# Fitting a minibinder to a charged helical surface

The target is a C4-type zinc ribbon domain-containing protein from an Acidobacteriota bacterium: MPEAAQRLGAASFEGGNQVNLDLRNLIALQDIELKIASLQRQISDIPNRISSLQQELQRLEQSHQERNSHHQELTKRRRTLEGGVDMMRARLARLKDQLMAVKTNKEYTAMLHEIQMAEAQIRQEEDKILEIMEELESLEVELRKDESVLRIQTQEVRKNIQACEASIPELEAALRSLNEEKVATEALIDGELLDRYRRIASLRRGVALAEARDELCTACHVRIRPQVYADLLKMEGIHSCDSCSRILYLRESV

We start from this 63-residue minibinder: SERRRFLRRILRYLRIVVRRAKREGESVEDSEDFRILYKIAQRRGSEEDIKEFLEVFREEAEK

Predicted structure:
């Protein structure tokens, strides 16, 4: 501590120490602001994620309901066919009774054909009933599977919505903490230098500083003028890239 | 072979109906589906077909 106190009185070293502190504070501020921007994007995306998950819930419920409606539709159609078959049977019985009262061979033959046609129609309708019973059995298997799968999938989607909602207070708390850190860091920086930083950051997507390495700006990859690089090595003043305007620093200075 | 295909179809669904009724704890004889199958078997089946229907019903119900 004694050696540091003596050097604080020397004007030539004061300039170098202040430049290094200013660069460290600007790098810290930039890191904080990039984190803030990242959290703000995460928070702004949450409503869209929740809306997408809610739409998935609606789709799952609608798909199951459509199968239930189809099952009800087929059940109704089967019962209609059964009623039709019962009426056809009653007609067939009447035709067979009338056959006993027929007096000519021509009438007898015609009525036999009518009876045969009625019997064929009944068989055709019974085959339709059997086809519907087969389809109903298949749907009932699918509906039982759907109910157990739907319960699990609905629970998973609701869990994901809850996780999204629970993350909001955590992200907002992190954002408040970073904003406090931002204010504290800004207080360590001269107002004119802070304004210079903000102008560059607004133009360069939040990246206002760049490491100078091998006489290159590592952000835009343009060669730094030899005099500017020499001035950087002297650690006197704050220098910017002529191409991208970013504030240059050397890794050794920070 | 149409008659044999018809009988195989009927007996297949009969087994399904009986298994479903047992799973759900319901009386098979009171099932709408059983009554439909039995009516069709009585109309289109021979005496031998109806006997086989009732035998399959008894066997499946006793499992």
């Amino acid at each position: 501590m004694p050696e540091a106190a003596q050097r604080l009185g020397a004007a030539s070293f004061e300039g170098g120490n202040q430049v290094n502190l200013d660069l460290r504070n600007l790098i810290a501020l930039q890191d904080i602001e990039l984190k803030i921007a990242s959290l703000q994007r995460q928070i702004s995306d949450i409503p869209n994620r929740i809306s997408s998950l809610q739409q998935e819930l609606q789709r799952l419920e609608q798909s199951h309901q459509e199968r239930n409606s189809h099952h009800q539709e087929l059940t109704k159609r089967r019962r209609t066919l059964e009623g039709g078959v019962d009426m056809m049977r009653a007609r067939l019985a009447r035709l067979k009774d009338q056959l006993m009262a027929v007096k000519t061979n021509k009438e007898y033959t015609a009525m036999l054909h009518e009876i045969q046609m009625a019997e064929a129609q009944i068989r055709q309708e019974e085959d339709k009933i059997l086809e519907i019973m087969e389809e109903l059995e298949s749907l009932e298997v699918e509906l039982r599977k759907d109910e157990s799968v739907l319960r699990i999938q609905t629970q998973e989607v609701r869990k994901n919505i809850q996780a999204c909602e629970a993350s909001i207070p955590e992200l907002e708390a992190a954002l408040r903490s970073l904003n406090e850190e931002k204010v504290a860091t800004e207080a360590l920086i001269d107002g004119e230098l802070l304004d210079r930083y903000r102008r560059i950051a607004s133009l360069r997507r939040g990246v206002a500083l760049a490491e100078a390495r091998d006489e290159l700006c590592t952000a835009c990859h343009v060669r730094i003028r030899p005099q500017v690089y020499a001035d950087l090595l002297k650690m006197e003043g704050i220098h910017s890239c002529d191409s991208c305007s970013r504030i240059l620093y050397l890794r050794e200075s920070v | 072979s149409e008659r044999r295909r018809f009988l195989r179809r009927i007996l297949r669904y009969l087994r399904i109906v009986v298994r479903r009724a047992k799973r759900e704890g319901e009386s098979v004889e009171d099932s709408e589906d059983f009554r439909i199958l039995y009516k069709i078997a009585q109309r289109r089946g021979s005496e031998e077909d109806i006997k086989e229907f009732l035998e399959v019903f008894r066997e499946e119900a006793e499992k």

Every structure and binding change here is a computational prediction, not an experimental observation.

Let's look at the site. The target's helices present a small hydrophobic patch, Leu130 and Met133, within an acidic stripe that includes Glu126, Asp127, Glu134, Glu137 and Glu140. Alongside lies a flank of mixed charge, with Arg78, Arg79, Glu82 and Arg89.

The binder meets this surface with two helices. The first sets Ile10 against the target's Leu130, Tyr13 against Glu134, and Arg20 by Glu137 and Glu140. The second covers the patch with Ile36, Leu37 and Ile40, with salt bridges on either side. Throughout, residues numbered up to 63 are the binder's, and higher numbers are the target's. Each mutant is built on the best design so far, which we'll call the current lead, and compared with it.

## The hydrophobic patch and its charged borders

We begin with R23Q and E32R, and predicted binding is essentially unchanged. Gln23 removes a positive charge from beside the target's Arg144. Position 32 gives up salt bridges to Arg78 and Arg79 and pairs with Glu82 instead, while the binder's Tyr13 loses its hydrogen bond to Glu134. Gains and losses may cancel, and we keep the starting design.

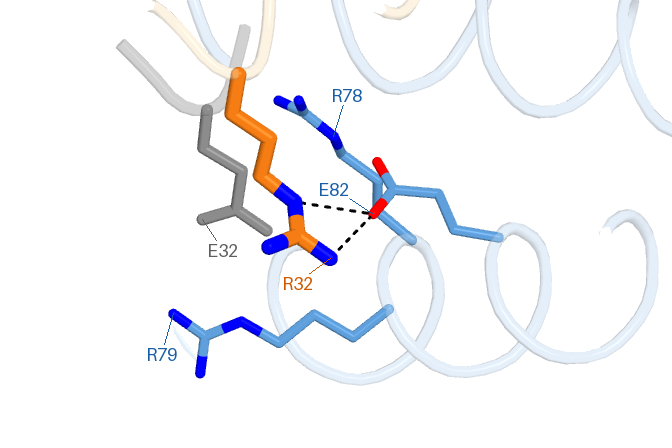
E32R beside target Arg78, Arg79 and Glu82, with the old side chain in gray, the new one in orange and target residues in blue. Throughout, dashed lines are the polar contacts of just the one model drawn; some don't hold up in repeat predictions, and the text doesn't count them.

Next come I16H and R44D, and the modelled interaction gets much weaker. In the current lead, Ile16 rests on the target's Glu137 and Arg44 pairs with Glu126 and Asp127. The mutant cannot be placed reliably, but an aspartate facing those acids would plausibly be repelled.

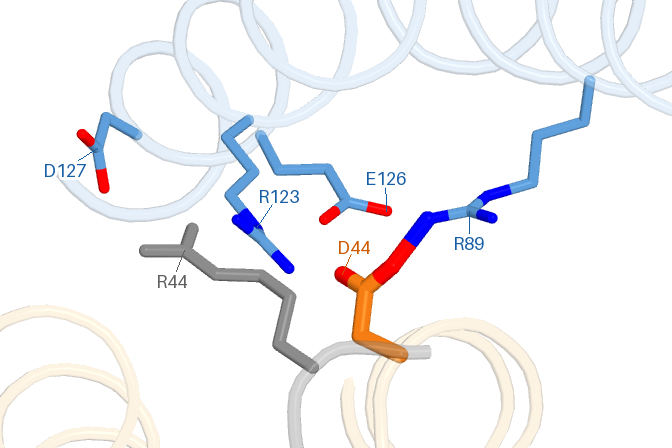
R44D with target Arg123, Glu126 and Asp127.

What about I10V, L37M and I40K? They are predicted to impair binding severely, leaving no dependable bound arrangement. The original side chains cover the target's Leu130 and Met133, so reshaping that cover and adding a charge may spoil the fit.

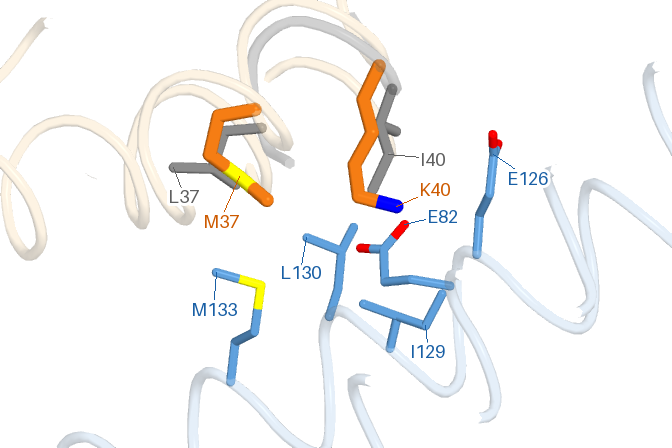
I40K and L37M near target Glu126, Leu130 and Met133.

With F6L and R43Y, the modelled interaction stays about level. Leu6 grazes the target's Leu130, where Phe6 has no stable contact. Tyr43 only brushes Arg89 and Glu126, giving up arginine's salt bridge to Glu126 but also its likely repulsion from Arg89. Neither mutation is kept.

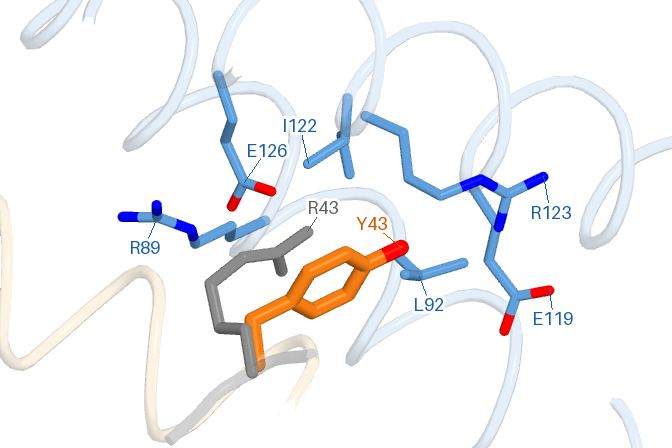
R43Y among target Arg89, Ile122 and Glu126.

Now take R12K, D33Y and R44Y, which are predicted to impair binding greatly. All replace salt-bridging residues: Arg12 pairs with the target's Glu134, Asp33 with Arg78, and Arg44 with Glu126 and Asp127. The mutant's position is uncertain, though lost charge pairing is a reasonable suspect.

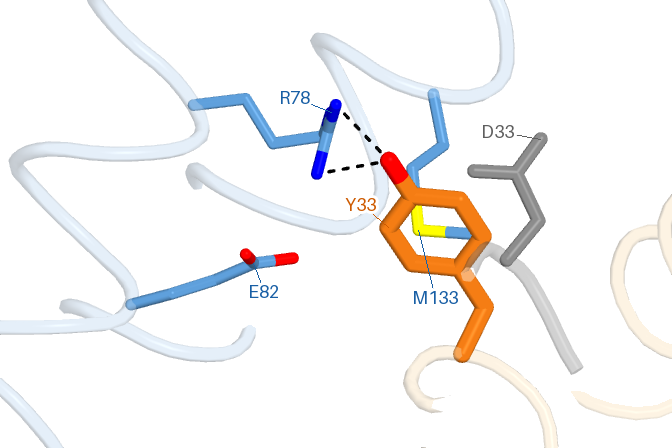
D33Y with target Arg78, Glu82 and Met133.

Combining L37N with R43M makes the modelled interaction far weaker. Leu37 normally lies against the target's Met133, and Arg43 against Ile122 and Glu126. We have no trustworthy complex to inspect, but a small, polar asparagine seems a poor partner for methionine.

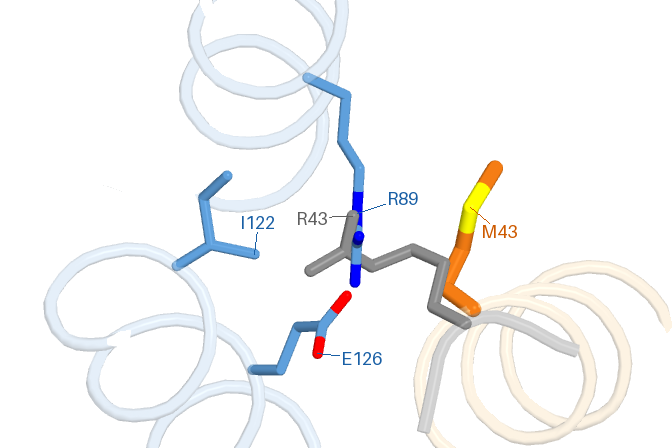
R43M beside target Arg89, Ile122 and Glu126.

## Around Glu82 and Met133

Our next mutant carries E32R and I36V, and it is predicted to improve binding. Arg32 again pairs with the target's Glu82, despite sitting near Arg78 and Arg79. The smaller Val36 lets go of Arg78 while still touching Glu82 and Met133. On the binder's first helix, Tyr13 shifts its hydrogen bond from Glu134 to the backbone of Met133 and settles against Met133 and Glu137.

Perhaps the shorter side chain lets the helices seat differently, but we never see I36V alone, so the credit belongs to the pair. This mutant becomes the current lead.

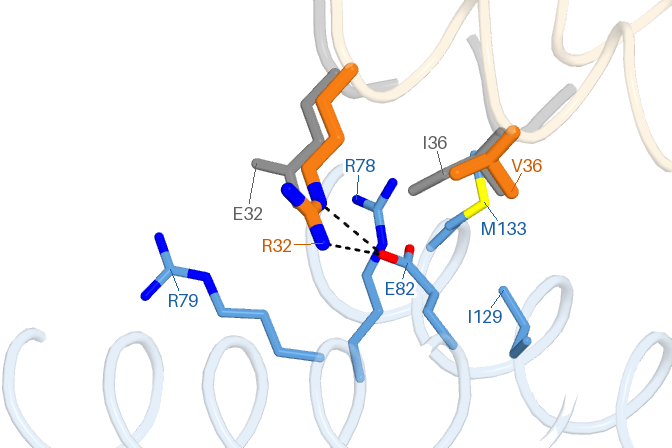
I36V and E32R with target Arg78, Arg79, Glu82 and Met133.

From there we try Y13L, D33V and V36H, and the modelled interaction weakens sharply. All three original residues touch the target's Met133, and Asp33 also pairs with Arg78. Without a credible placement for the mutant, we can only infer that this much change around the methionine is poorly tolerated.

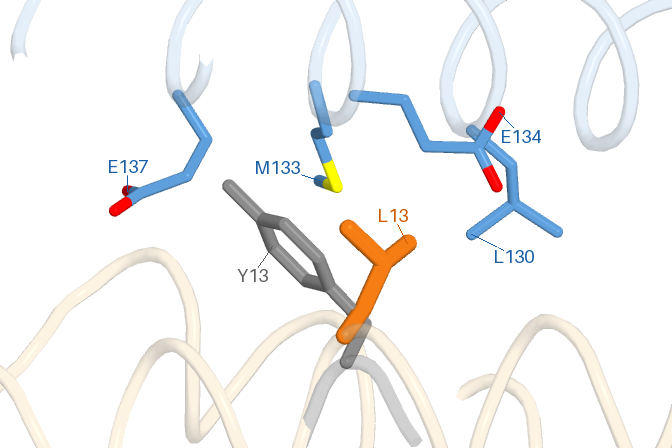
Y13L near target Leu130, Met133, Glu134 and Glu137.

## Along the acidic stripe

R20Q, I40R and R44Q together are predicted to impair binding heavily. Neutral glutamines cannot reproduce the salt bridges from Arg20 to the target's Glu137 and Glu140, or from Arg44 to Glu126 and Asp127. Arg40 also puts a charge where isoleucine meets Leu130. Any of these could matter, and the bound geometry is unresolved.

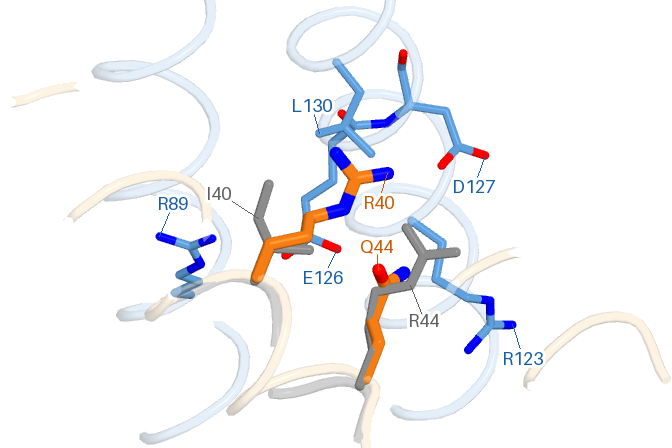
I40R and R44Q, laid onto the earlier design's pose, with target Arg123, Glu126, Asp127 and Leu130.

Now consider R12K, Y13M and R43H. The modelled interaction gets stronger. Lys12 drops the salt bridge to the target's Glu134, although the binder's Arg9 pairs with that acid in this design. Met13 lacks tyrosine's hydrogen bond and its contact with Glu137, yet stays against Met133 and Glu134. His43 still touches Ile122 and exchanges the Glu126 salt bridge for hydrogen bonds to Glu119 and Glu126.

A mostly neutral histidine may suit a spot so close to the target's Arg89, though we cannot separate the three mutations. Elsewhere on the binder, Phe6 gains contact with Asp127, Arg44 nestles against Glu126, and Ile40 leaves Leu130. We carry all three forward in the current lead.

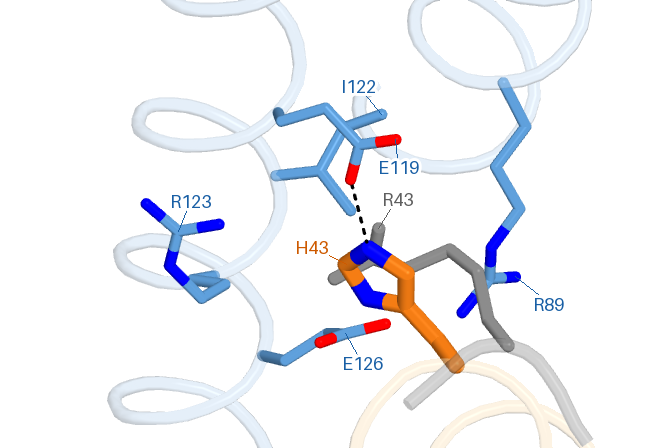
R43H among target Arg89, Glu119, Ile122 and Glu126.

With D33M and R44W, the modelled interaction becomes much weaker. Met33 still touches the target's Met133 but cannot form the salt bridge to Arg78. Trp44 lies against Arg123 and hydrogen-bonds to Glu126, without arginine's ionic links to Glu126 and Asp127. Contact alone seems a poor substitute for complementary charge here.

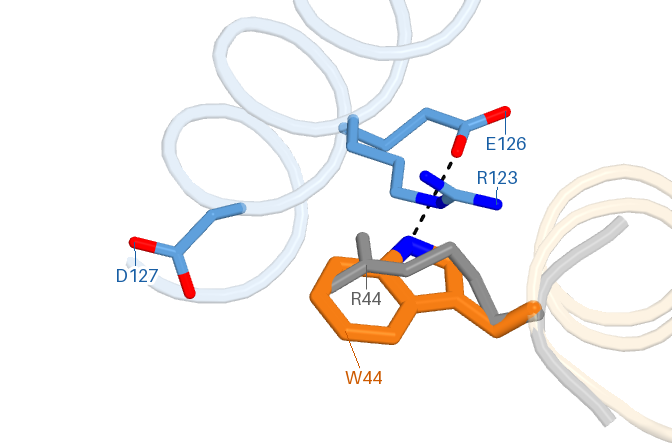
R44W with target Arg123, Glu126 and Asp127.

The pair R9Y and D33E is predicted to impair binding by a wide margin. Tyr9 stays on the target's Leu130 and turns the Glu134 salt bridge into a hydrogen bond. Glu33 preserves both the pairing with Arg78 and the contact with Met133. The binder's Phe6 slips off Asp127, and Arg44 loses its hydrogen bond to the Arg123 backbone, but these modest changes don't fully explain so large a drop.

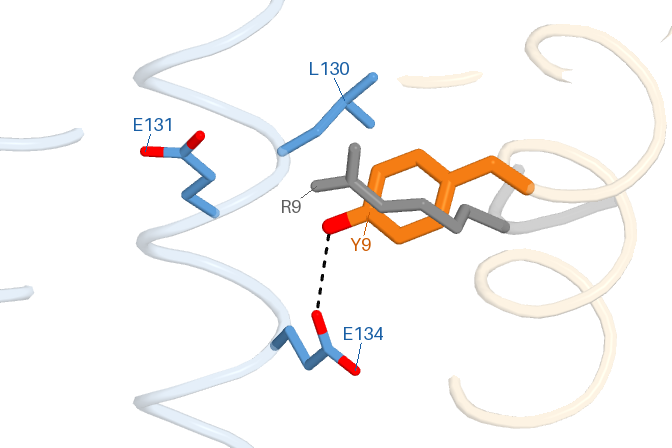
R9Y beside target Leu130, Glu131 and Glu134.

Next we combine I10F, I16D and H43Y, and the modelled interaction gets weaker. Phe10 maintains contact with the target's Leu130. Asp16, however, brings a negative charge up to Glu137, and Tyr43 leans on Arg89, abandoning histidine's hydrogen bonds. Either change could account for the loss.

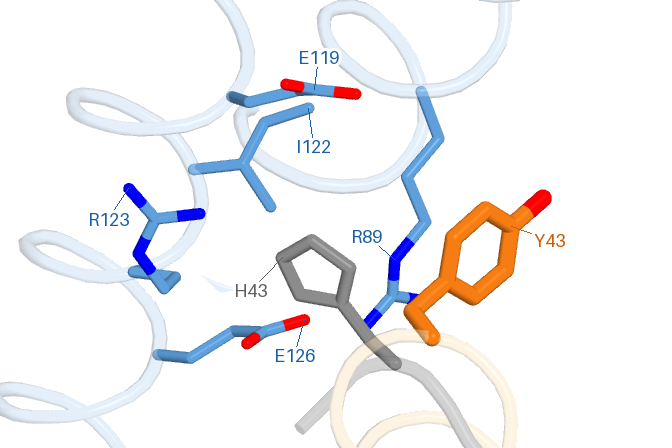
H43Y with target Arg89, Glu119, Ile122 and Glu126.

## Leu130 and its surroundings

The mutant with R9W, L37I and R44W is predicted to impair binding. Trp9 spreads across the target's Asp127, Leu130, Glu131 and Glu134, and Ile37 remains on Met133. Yet both tryptophans replace salt bridges with hydrogen bonds, and the binder's Ile10 loses Leu130. New pairings of Lys12 with Glu134 and Arg23 with Glu137 apparently do not make up the difference.

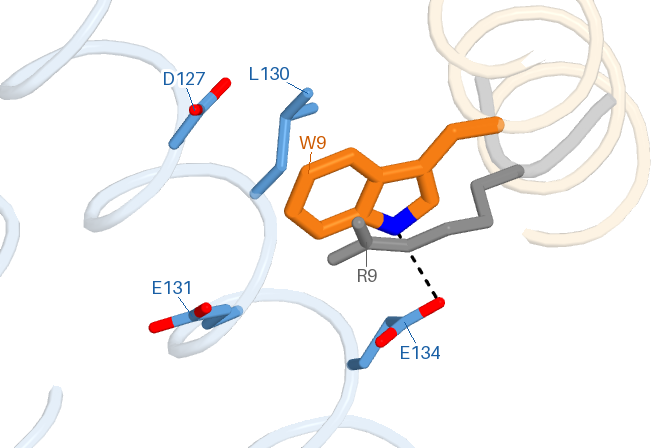
R9W with target Asp127, Leu130, Glu131 and Glu134.

What happens with F6W, R9A and D33S? The modelled interaction gets far weaker. Trp6 loses phenylalanine's hold on the target's Asp127 and Leu130, and Ala9 scarcely reaches Glu134. Ser33 offers Arg78 a hydrogen bond in place of a salt bridge and no longer meets Met133. The likely cost is less cover on the patch together with less charge pairing.

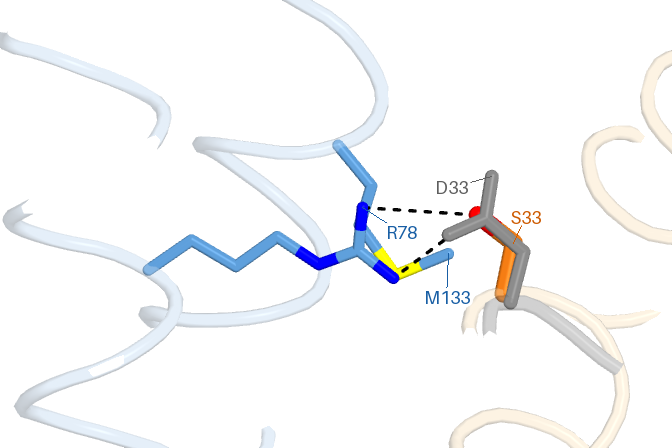
D33S beside target Arg78 and Met133.

Then we have I16V and L37H, which are predicted to impair binding. Val16 still meets the target's Glu137 and His37 still meets Met133, so the direct contacts explain little. A polar ring may suit methionine less well than leucine does, and the binder's Phe6, Arg9 and Arg44 each lose some packing.

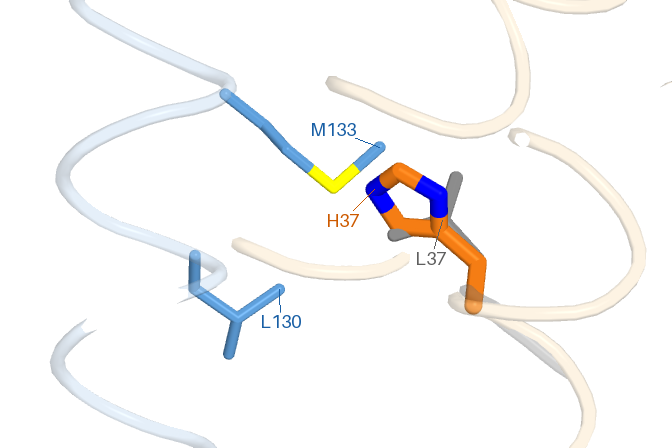
L37H near target Leu130 and Met133.

## The edge by Arg89 and Ile122

With K39Q and H43F, predicted binding holds roughly steady. Gln39 replaces a positive charge near the target's Arg89 with a hydrogen bond to it. Phe43 forfeits histidine's hydrogen bonds but lies against Leu92, Glu119, Ile122, Arg123 and Glu126. Broader packing and relief of repulsion may offset the polar losses, and the current lead stays.

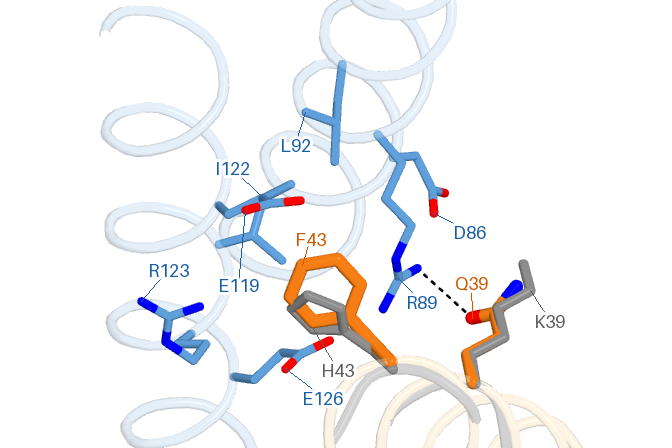
H43F and K39Q among target Arg89, Leu92, Glu119, Ile122 and Glu126.

## The interface as a whole

The best design overall carries R12K, Y13M, E32R, I36V and R43H. Its complex is modelled with confidence, and it is predicted to bind far better than the starting design.

Here is its sequence: SERRRFLRRILKMLRIVVRRAKREGESVEDSRDFRVLYKIAQHRGSEEDIKEFLEVFREEAEK

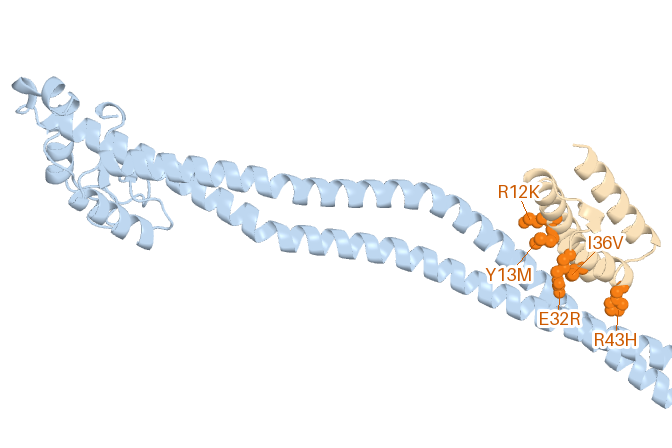
The whole final complex, with the target in pale blue, the binder in pale orange and side chains that differ from the start as orange spheres.

So what does this target want? Every mutant changes several residues, so lessons about single positions are inferences. The predictions favor a nonpolar center, with the binder's Phe6 and Ile10 on the target's Leu130, and Met13 and Leu37 on Met133. Beside these sit the aliphatic Ile16, Val36 and Ile40.

Around that center, they favor matched charges: the binder's Arg9 with Glu134, Arg20 with Glu137 and Glu140, Asp33 with Arg78, and Arg44 with Glu126 and Asp127. Every mutant that replaces Arg44 loses ground in the model, and every one that replaces Asp33, even with glutamate, loses a great deal. There is more freedom where the target's charges are mixed. Binder position 32 accepts arginine, and position 43 accommodates a hydrogen-bonding histidine or, alongside Gln39, a phenylalanine.

The predictions argue against polar or charged side chains at binder positions 37 and 40, acids facing the acidic stripe at 16 and 44, and large aromatics in place of the salt-bridging residues at 9, 33 and 44.